Designing an antibody Fv against a cyclophilin-like domain

The target is a cyclophilin-like domain-containing protein from Bacillota: MPAAEQLVRVTDSQGTTLTLHLNGSPAAKDLCAQLPLDIAVENYSTNEKIFYPPKKLNTADTPMAKPKVGMVAYYAPWDDVVLFYAPLNGGELYELGYVEEDAGQIEKLSGTLHIEQVHP

The starting Fv: VH: EVQLEESGPELVKPGASVKISCKASGYTLEDFVTNWLRQKPGQGLEWIGWVWLGISFYNEKFKDKATLTADTSSSIVYMHLSSLTSDDNAVYFCTRLGLFQTFDYWGEGTLLTVSS VL: DILMTQTPLSLPVSLGDQASISCRSSQSLVLQNGINPFEWYLQKPGQSPTLLIYKASDRYSGVPDRFSGSGSGTDFTLKISRVEAEDLGVYYCFQNRSGPFTFGAGTKLEVK

A model of the two together, with the target as the first chain:
């Protein structure tokens, strides 16, 4: 299990709060470098909450994995960051980390997110 | 070659239960979500839900009717339908959910007939 | 639930004709990146449905180029430039934008 390099807090406008454990990959570091963000989240299908970071993430040397519930991933063809609350279909995505909270908390995300690093 | 092989036609009495199988070959079941759809005679398609390993998601309309399970060791997905009535007369399809959430491969359908 | 309304429900044609089928969703399907989670399926008599178009306009592998999909948001169209006998059957639109996944009622393409 890779150690989390960064803790990130996500809060939506309804008070839902998630803690993301991001890995040390180049893509995860690029996401953190863009924080703080106030950004729309949207649901996709029956398994994803997605948002679009203002700058594309650098995927060089970033590991790929098949998604699992709670995974934080980057899908380069859409330039979106994905929080999975149910399994994905057949592909691998760039793995950025995982969500501490359970799938039900992820599924509740809506509206505008405030995303910020958690500072010691 | 990707194939989904459904179990054969079922003729059952009202109030009974049935378990329909969908055997996947040509791919690893763990890599794809399997969906089930219903098509009543002369009508369109309705989405029932999906299953992946021990996780399932249901159209609210079917949550008290259908139970979806998967056995990765045999590469078979099952749909259990309970408390059957003539309203459940239909062809039931299993299908694989592929890239971009497409139904890219389908079983041939299982005809369920509930009669007295 | 997102309602998918197809028109017409029955479309009689002569072989060689152009055909056009419309589908309207009760909510916008387009994602912020411009992609529409919207598909067209064909069910030939006695067969399982098969995928024709995904992302509103992309032809699935093996689908002839006489099939074209267009539209975005709430209004989508499937066109067949020259109908052939193998194209007859029922066409369904489908959204995978959000659960529950829903289909239109179908458009039966049949010979006059």
């Amino acid at each position: 299990m890779p150690a989390a390099e960064q803790l990130v807090r996500v809060t939506d406008s309804q008070g839902t709060t998630l803690t993301l454990h991001l890995n040390g990959s180049p893509a995860a570091k690029d996401l953190c470098a863009q924080l703080p963000l106030d950004i729309a989240v949207e649901n996709y299908s029956t398994n994803e909450k997605i948002f679009y970071p203002p700058k594309k993430l650098n995927t060089a040397d970033t590991p790929m994995a098949k998604p699992k519930v709670g995974m934080v991933a980057y899908y380069a063809p859409w330039d979106d960051v994905v929080l999975f609350y149910a399994p994905l279909n057949g592909g691998e995505l760039y793995e950025l980390g995982y969500v501490e909270e359970d799938a039900g908390q992820i599924e509740k995300l809506s509206g505008t997110l405030h995303i910020e690093q958690v500072h010691p | 070659e990707v194939q989904l092989e459904e179990s054969g036609p079922e003729l059952v009495k009202p109030g009974a239960s049935v378990k329909i199988s969908c055997k996947a070959s040509g791919y690893t079941l763990e890599d794809f979500v399997t969906n089930w759809l219903r098509q009543k005679p002369g009508q369109g398609l309705e989405w029932i839900g999906w299953v992946w390993l021990g996780i399932s998601f249901y159209n609210e309309k079917f949550k008290d009717k259908a139970t979806l399970t998967a056995d990765t060791s045999s590469s078979i997905v099952y749909m259990h339908l309970s408390s059957l009535t003539s309203d459940d007369n239909a062809v039931y399809f299993c299908t694989r959910l592929g890239l971009f959430q497409t139904f890219d491969y389908w079983g041939e359908g299982t005809l369920l007939t509930v009669s007295s | 639930d997102i309602l998918m309304t197809q028109t017409p429900l029955s479309l009689p044609v002569s072989l060689g004709d152009q055909a056009s089928i419309s589908c309207r969703s009760s909510q916008s399907l387009v994602l912020q990146n411009g992609i529409n989670p919207f598909e067209w399926y064909l069910q030939k008599p006695g067969q399982s449905p098969t995928l024709l178009i995904y992302k509103a306009s992309d032809r699935y592998s093996g689908v002839p180029d006489r099939f074209s999909g267009s539209g975005s948001g709430t209004d989508f169209t499937l066109k067949i430039s020259r109908v052939e006998a193998e194209d007859l059957g029922v066409y369904y639109c489908f959204q995978n934008r959000s659960g529950p996944f829903t289909f239109g009622a179908g458009t039966k393409l049949e010979v006059k």

The site centres on target residues E42 to N47, a stretch of strand and loop flanked by Y52 and W78 on the VL side and by K66 and the A86 to G90 loop on the VH side. Antibody residues are labelled VH or VL and numbered sequentially along each chain. Every structure and effect described here comes from prediction, with no laboratory measurement. Each design is compared with the baseline, the best design up to that point.

1. Together, VH D31R, L99I and F100Y are expected to hurt. In CDR-H1, VH D31 forms a salt bridge with target K66, which the positively charged arginine cannot replace. In CDR-H3, VH I99 gains a backbone hydrogen bond to target Y75, while VH Y100 stays peripheral. The charge reversal is a plausible cause, though the three swaps cannot be separated.

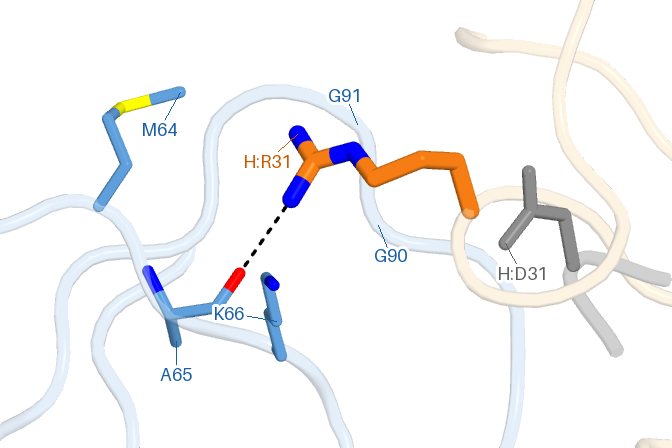
VH D31R near target K66, G90 and G91, with the old side chain gray, the new one orange and target residues blue. The close-ups each come from a single predicted structure, whose polar contacts are dashed; only those that persist from model to model count as bonds in the text.

2. VH V33H and W50I with VL Q32H are expected to hurt badly. VH H33 trades contact with target P87 for L88 to G90, and VL H32 adds a hydrogen bond to target E42. In CDR-H2, however, VH W50 hydrogen-bonds to target T46 and lies against A86 and P87, and the smaller isoleucine does neither. Losing the indole may outweigh the gains.

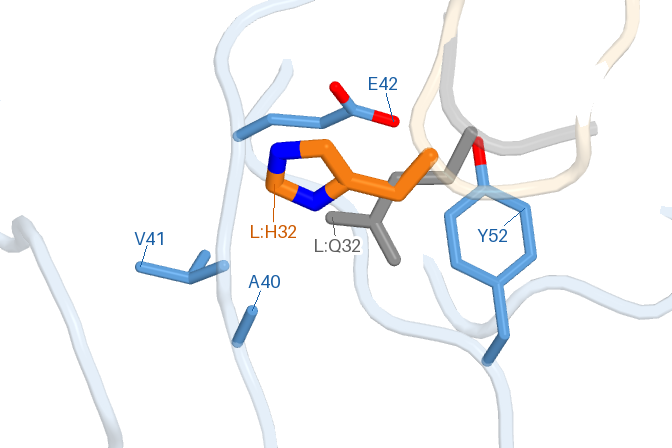
VL Q32H beside target A40, V41, E42 and Y52.

3. On its own, VH D31H is expected to hurt. Histidine still touches and hydrogen-bonds to target K66, but the salt bridge is gone, as is a backbone bond to G90. As in design 1, the result suggests that this lysine is best met by a negative charge.

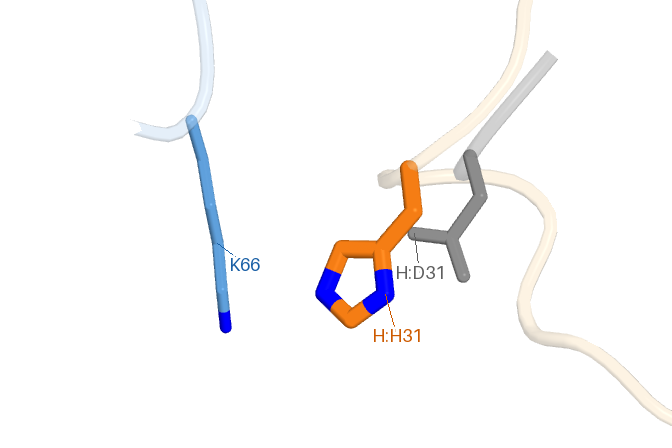
VH D31H beside target K66.

4. The single swap VH F100L is also expected to hurt. The phenylalanine only grazes target Y44, Y75 and W78, and leucine makes no lasting contact, so direct contacts explain little. Neighbouring VH Q101 loses its hydrogen bond to target S45, hinting that the ring helps position CDR-H3.

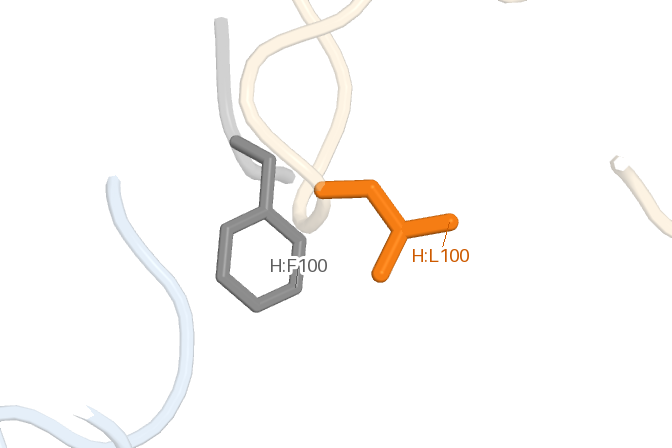
VH F100L, with the old binder overlaid on the new pose and no target residue near enough to draw.

5. Combining VL Q32M, N96T and R97S is expected to hurt. VL M32 keeps the backbone bond to target E42 and reaches A40, and VL T96 gains a backbone bond to target S45. Serine at VL 97, in CDR-L3, retains its own backbone bond to S45 but gives up the arginine's salt bridge with target E42 and hydrogen bond to the N43 backbone. That loss is the likeliest cause, although it is not tested alone.

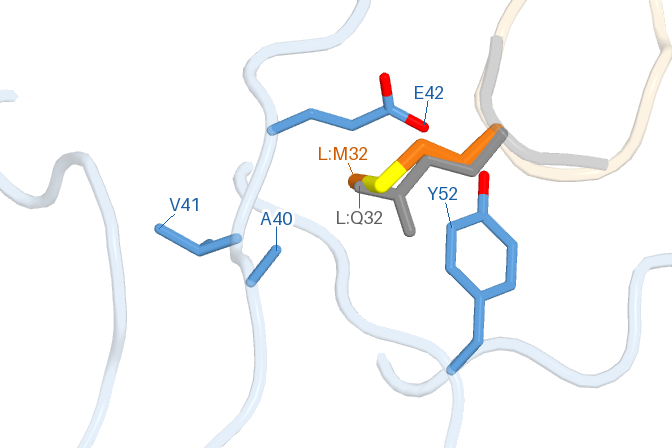
VL Q32M beside target A40, V41, E42 and Y52.

6. VL F101Y is expected to help. The CDR-L3 phenylalanine rests against target S45 and T46; tyrosine keeps that fit and hydrogen-bonds to both. A ring tipped with a hydroxyl seems well suited to these small polar residues. The gain comes despite a few lost VH contacts, including the backbone bond to target G90. This design becomes the baseline.

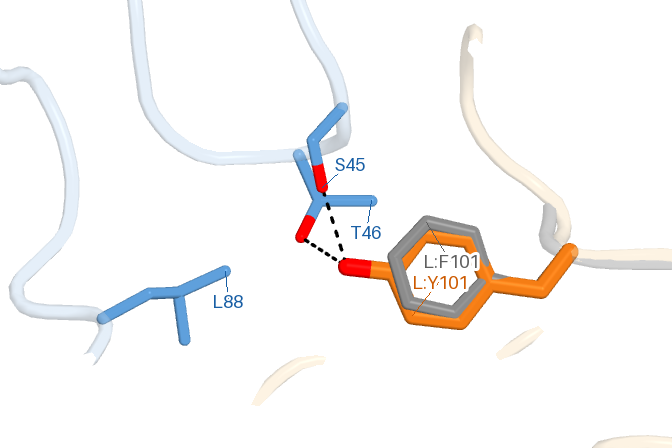
VL F101Y among target S45, T46 and L88.

7. VL S98D is expected to make little difference. The CDR-L3 serine only brushes target N43 and S45, whereas aspartate hydrogen-bonds to N43. The new bond may merely repay the cost of drawing a charged group away from water. The swap is not kept.

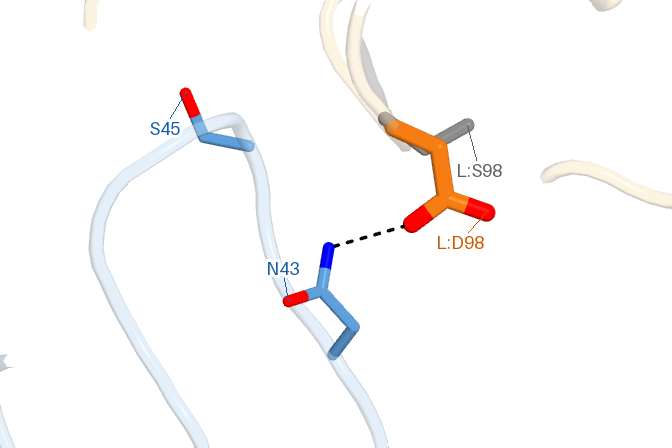
VL S98D beside target N43 and S45.

8. VH W52Y and G98S, combined with VL S98D, are expected to help. In CDR-H2, VH Y52 lies against target P87 as tryptophan did. VH S98, like the glycine, is at the fringe of target N89, but adjacent VH L99 now contacts that residue. VL D98 again bonds to target N43. Because it is neutral alone, the gain probably involves one or both VH swaps. All three enter the baseline.

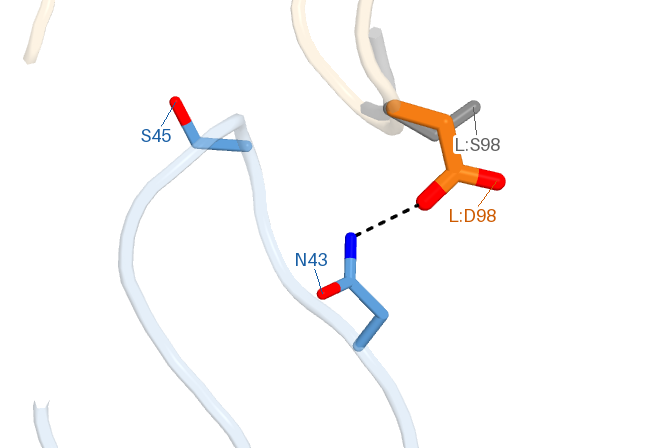
VL S98D, as part of the triple swap, beside target N43 and S45.

9. VH F100L with VL Q32S and Y101N is expected to hurt severely. VL S32 adds a hydrogen bond to target E42, but the shorter VL N101 hardly reaches target S45 and T46, losing both of the tyrosine's bonds. VH L100 again makes no lasting contact. Since F100L is already unfavorable in design 4, the two lost rings may compound each other.

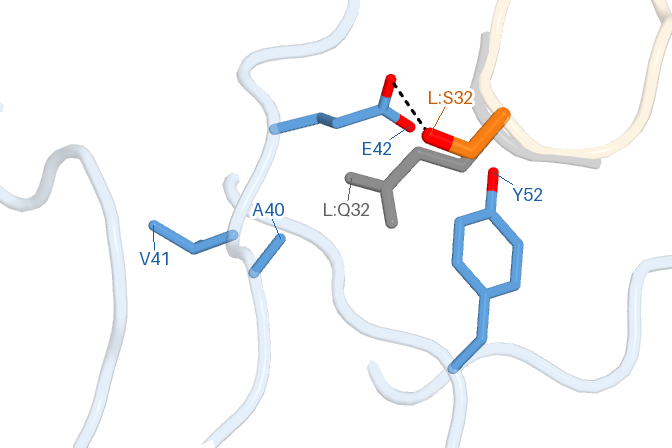
VL Q32S beside target A40, V41, E42 and Y52.

10. No real change is expected from VH E30T. Both glutamate and threonine sit at the edge of target K66 in CDR-H1. Unlike VH D31, this acid forms no salt bridge, which may be why it is dispensable. The baseline stands.

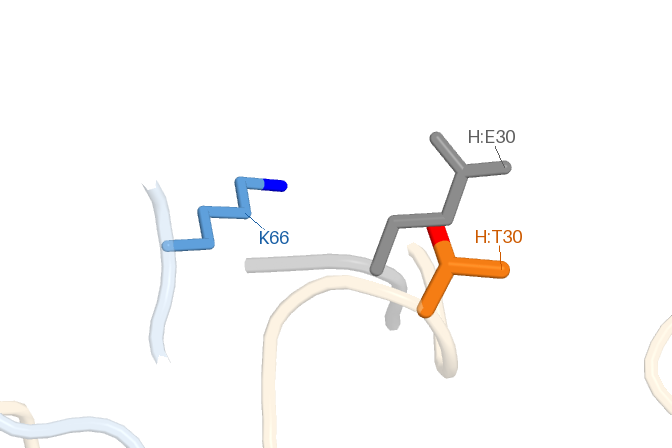
VH E30T near target K66.

11. VL Q32L is expected to be neutral. In CDR-L1, leucine keeps the backbone bond to target E42 and the contact with Y52, and leans on E42 as well. A backbone bond needs no particular side chain, which probably explains the tolerance. Glutamine is retained.

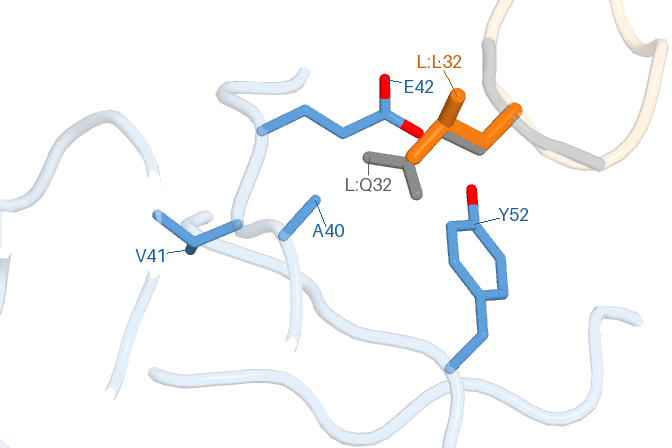
VL Q32L beside target A40, V41, E42 and Y52.

12. VL Y101L is expected to hurt. Leucine still touches target T46, but loses contact with S45 and the hydrogen bonds to both. Alongside design 6, this suggests that hydrophobic bulk alone cannot match the tyrosine's reach and hydroxyl.

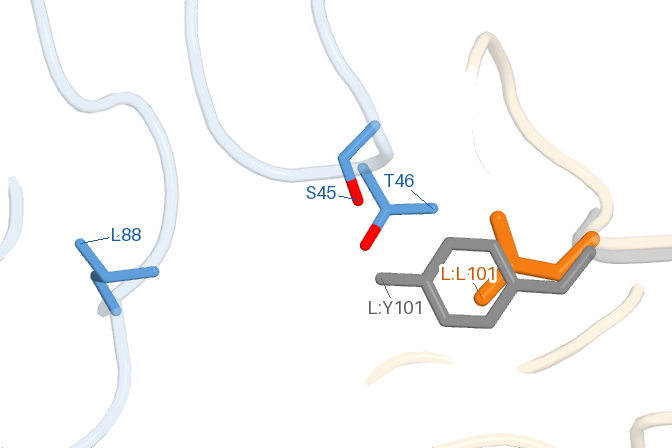
VL Y101L among target S45, T46 and L88.

13. The set VL Q32L, G99D and Y101Q is expected to hurt greatly. VL L32 behaves as in design 11, so suspicion falls on the two CDR-L3 swaps. VL Q101 touches target T46 but makes neither of the tyrosine's bonds. Replacing the small VL G99 with aspartate adds contact with T46 but brings a negative charge close to target E107, where repulsion is likely.

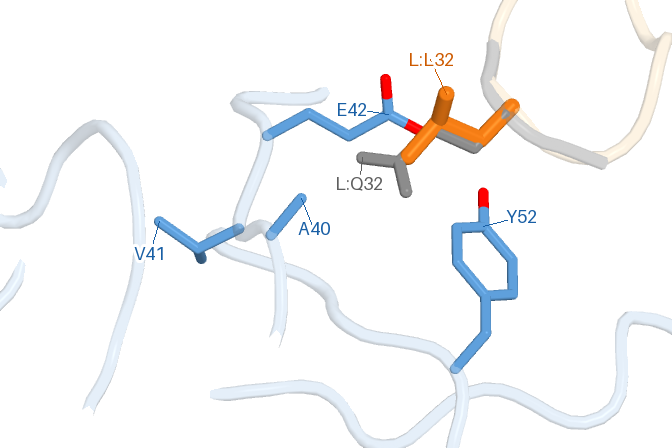
VL Q32L, as part of the triple swap, beside target A40, V41, E42 and Y52.

14. VH W50E and F57M with VL K55R are expected to hurt substantially. VH E50 preserves a hydrogen bond to target T46 but no longer covers A86, P87 and L88. In CDR-H2, VH M57 keeps the contact with T46 and adds A86, while in CDR-L2, VL R55 loses the lysine's faint contact with target W78. VL Y101 also loses its bond to T46. Read with design 2, this points to the tryptophan's broad surface, although neither design isolates it.

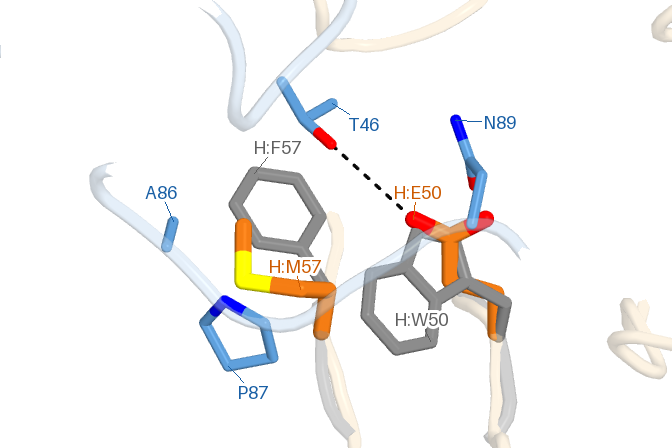
VH W50E and F57M near target T46, A86, P87 and N89, with the old binder overlaid on the new pose.

15. VH V33Q is expected to help. The valine contacts target L88, whereas glutamine only skims N47, P87 and L88, so its own contacts do not explain the gain. The benefit may be indirect: VH Y52 now reaches target L88 and N89, and VH I55 reaches V69, although VH Q101 loses its bond to S45. This becomes the baseline.

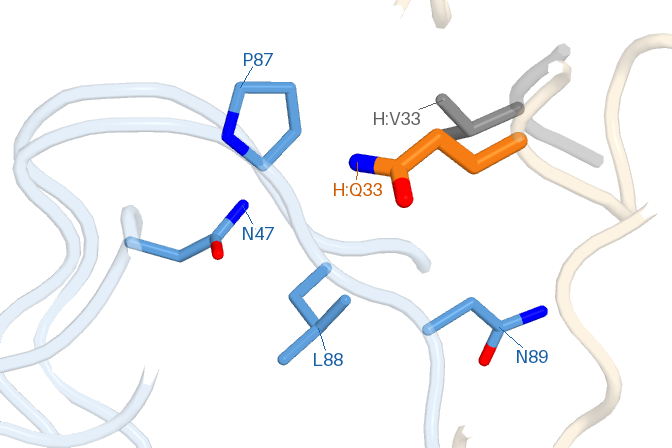
VH V33Q among target N47, P87, L88 and N89.

16. VL L31E is expected to hurt sharply. The CDR-L1 leucine nestles against target E42, Y44 and W78. Glutamate keeps only the W78 contact and places its charge next to that of E42. Lost nonpolar contact and repulsion probably act together.

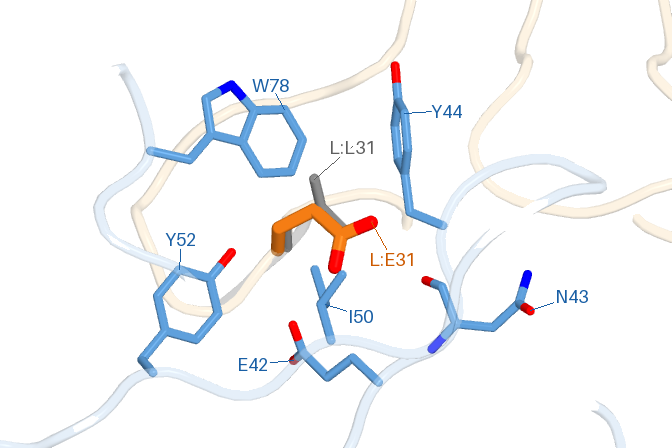
VL L31E among target E42, Y44, Y52 and W78.

The best overall is design 15, which carries VH V33Q, W52Y and G98S with VL S98D and F101Y. Its interface is confidently modelled and is predicted to be far better than the starting one.

The final Fv: VH: EVQLEESGPELVKPGASVKISCKASGYTLEDFQTNWLRQKPGQGLEWIGWVYLGISFYNEKFKDKATLTADTSSSIVYMHLSSLTSDDNAVYFCTRLSLFQTFDYWGEGTLLTVSS VL: DILMTQTPLSLPVSLGDQASISCRSSQSLVLQNGINPFEWYLQKPGQSPTLLIYKASDRYSGVPDRFSGSGSGTDFTLKISRVEAEDLGVYYCFQNRDGPYTFGAGTKLEVK

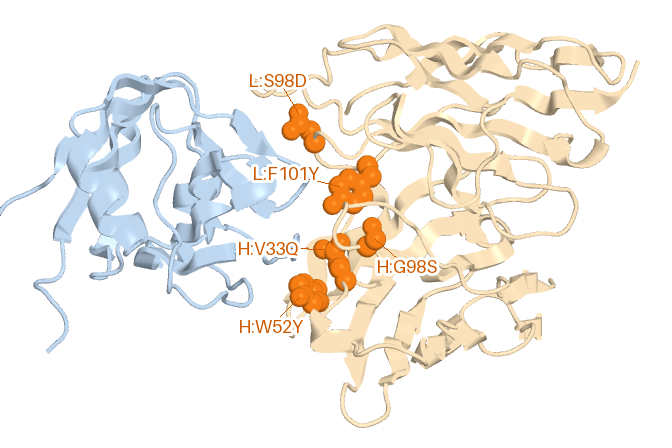
The final complex, with the target pale blue, the binder pale orange and side chains that differ from the start as orange spheres.

Against this target, the predictions favor tyrosine at VL 101 for target S45 and T46, a nonpolar leucine at VL 31 for Y44 and W78, and aspartate at VH 31 for K66. They favor keeping phenylalanine at VH 100 and, on evidence from combined swaps, arginine at VL 97 for target E42 and tryptophan at VH 50 for T46, A86 and P87. Near the target's P87 to N89 loop, glutamine at VH 33 is favored, in a background with VH Y52 and S98. VH 30, VL 32 and VL 98 each tolerate a substitution. The predictions argue against breaking either salt bridge, replacing the rings at VH 50, VH 100 or VL 101 with smaller side chains, and placing an acid beside target E42 or, less certainly, E107.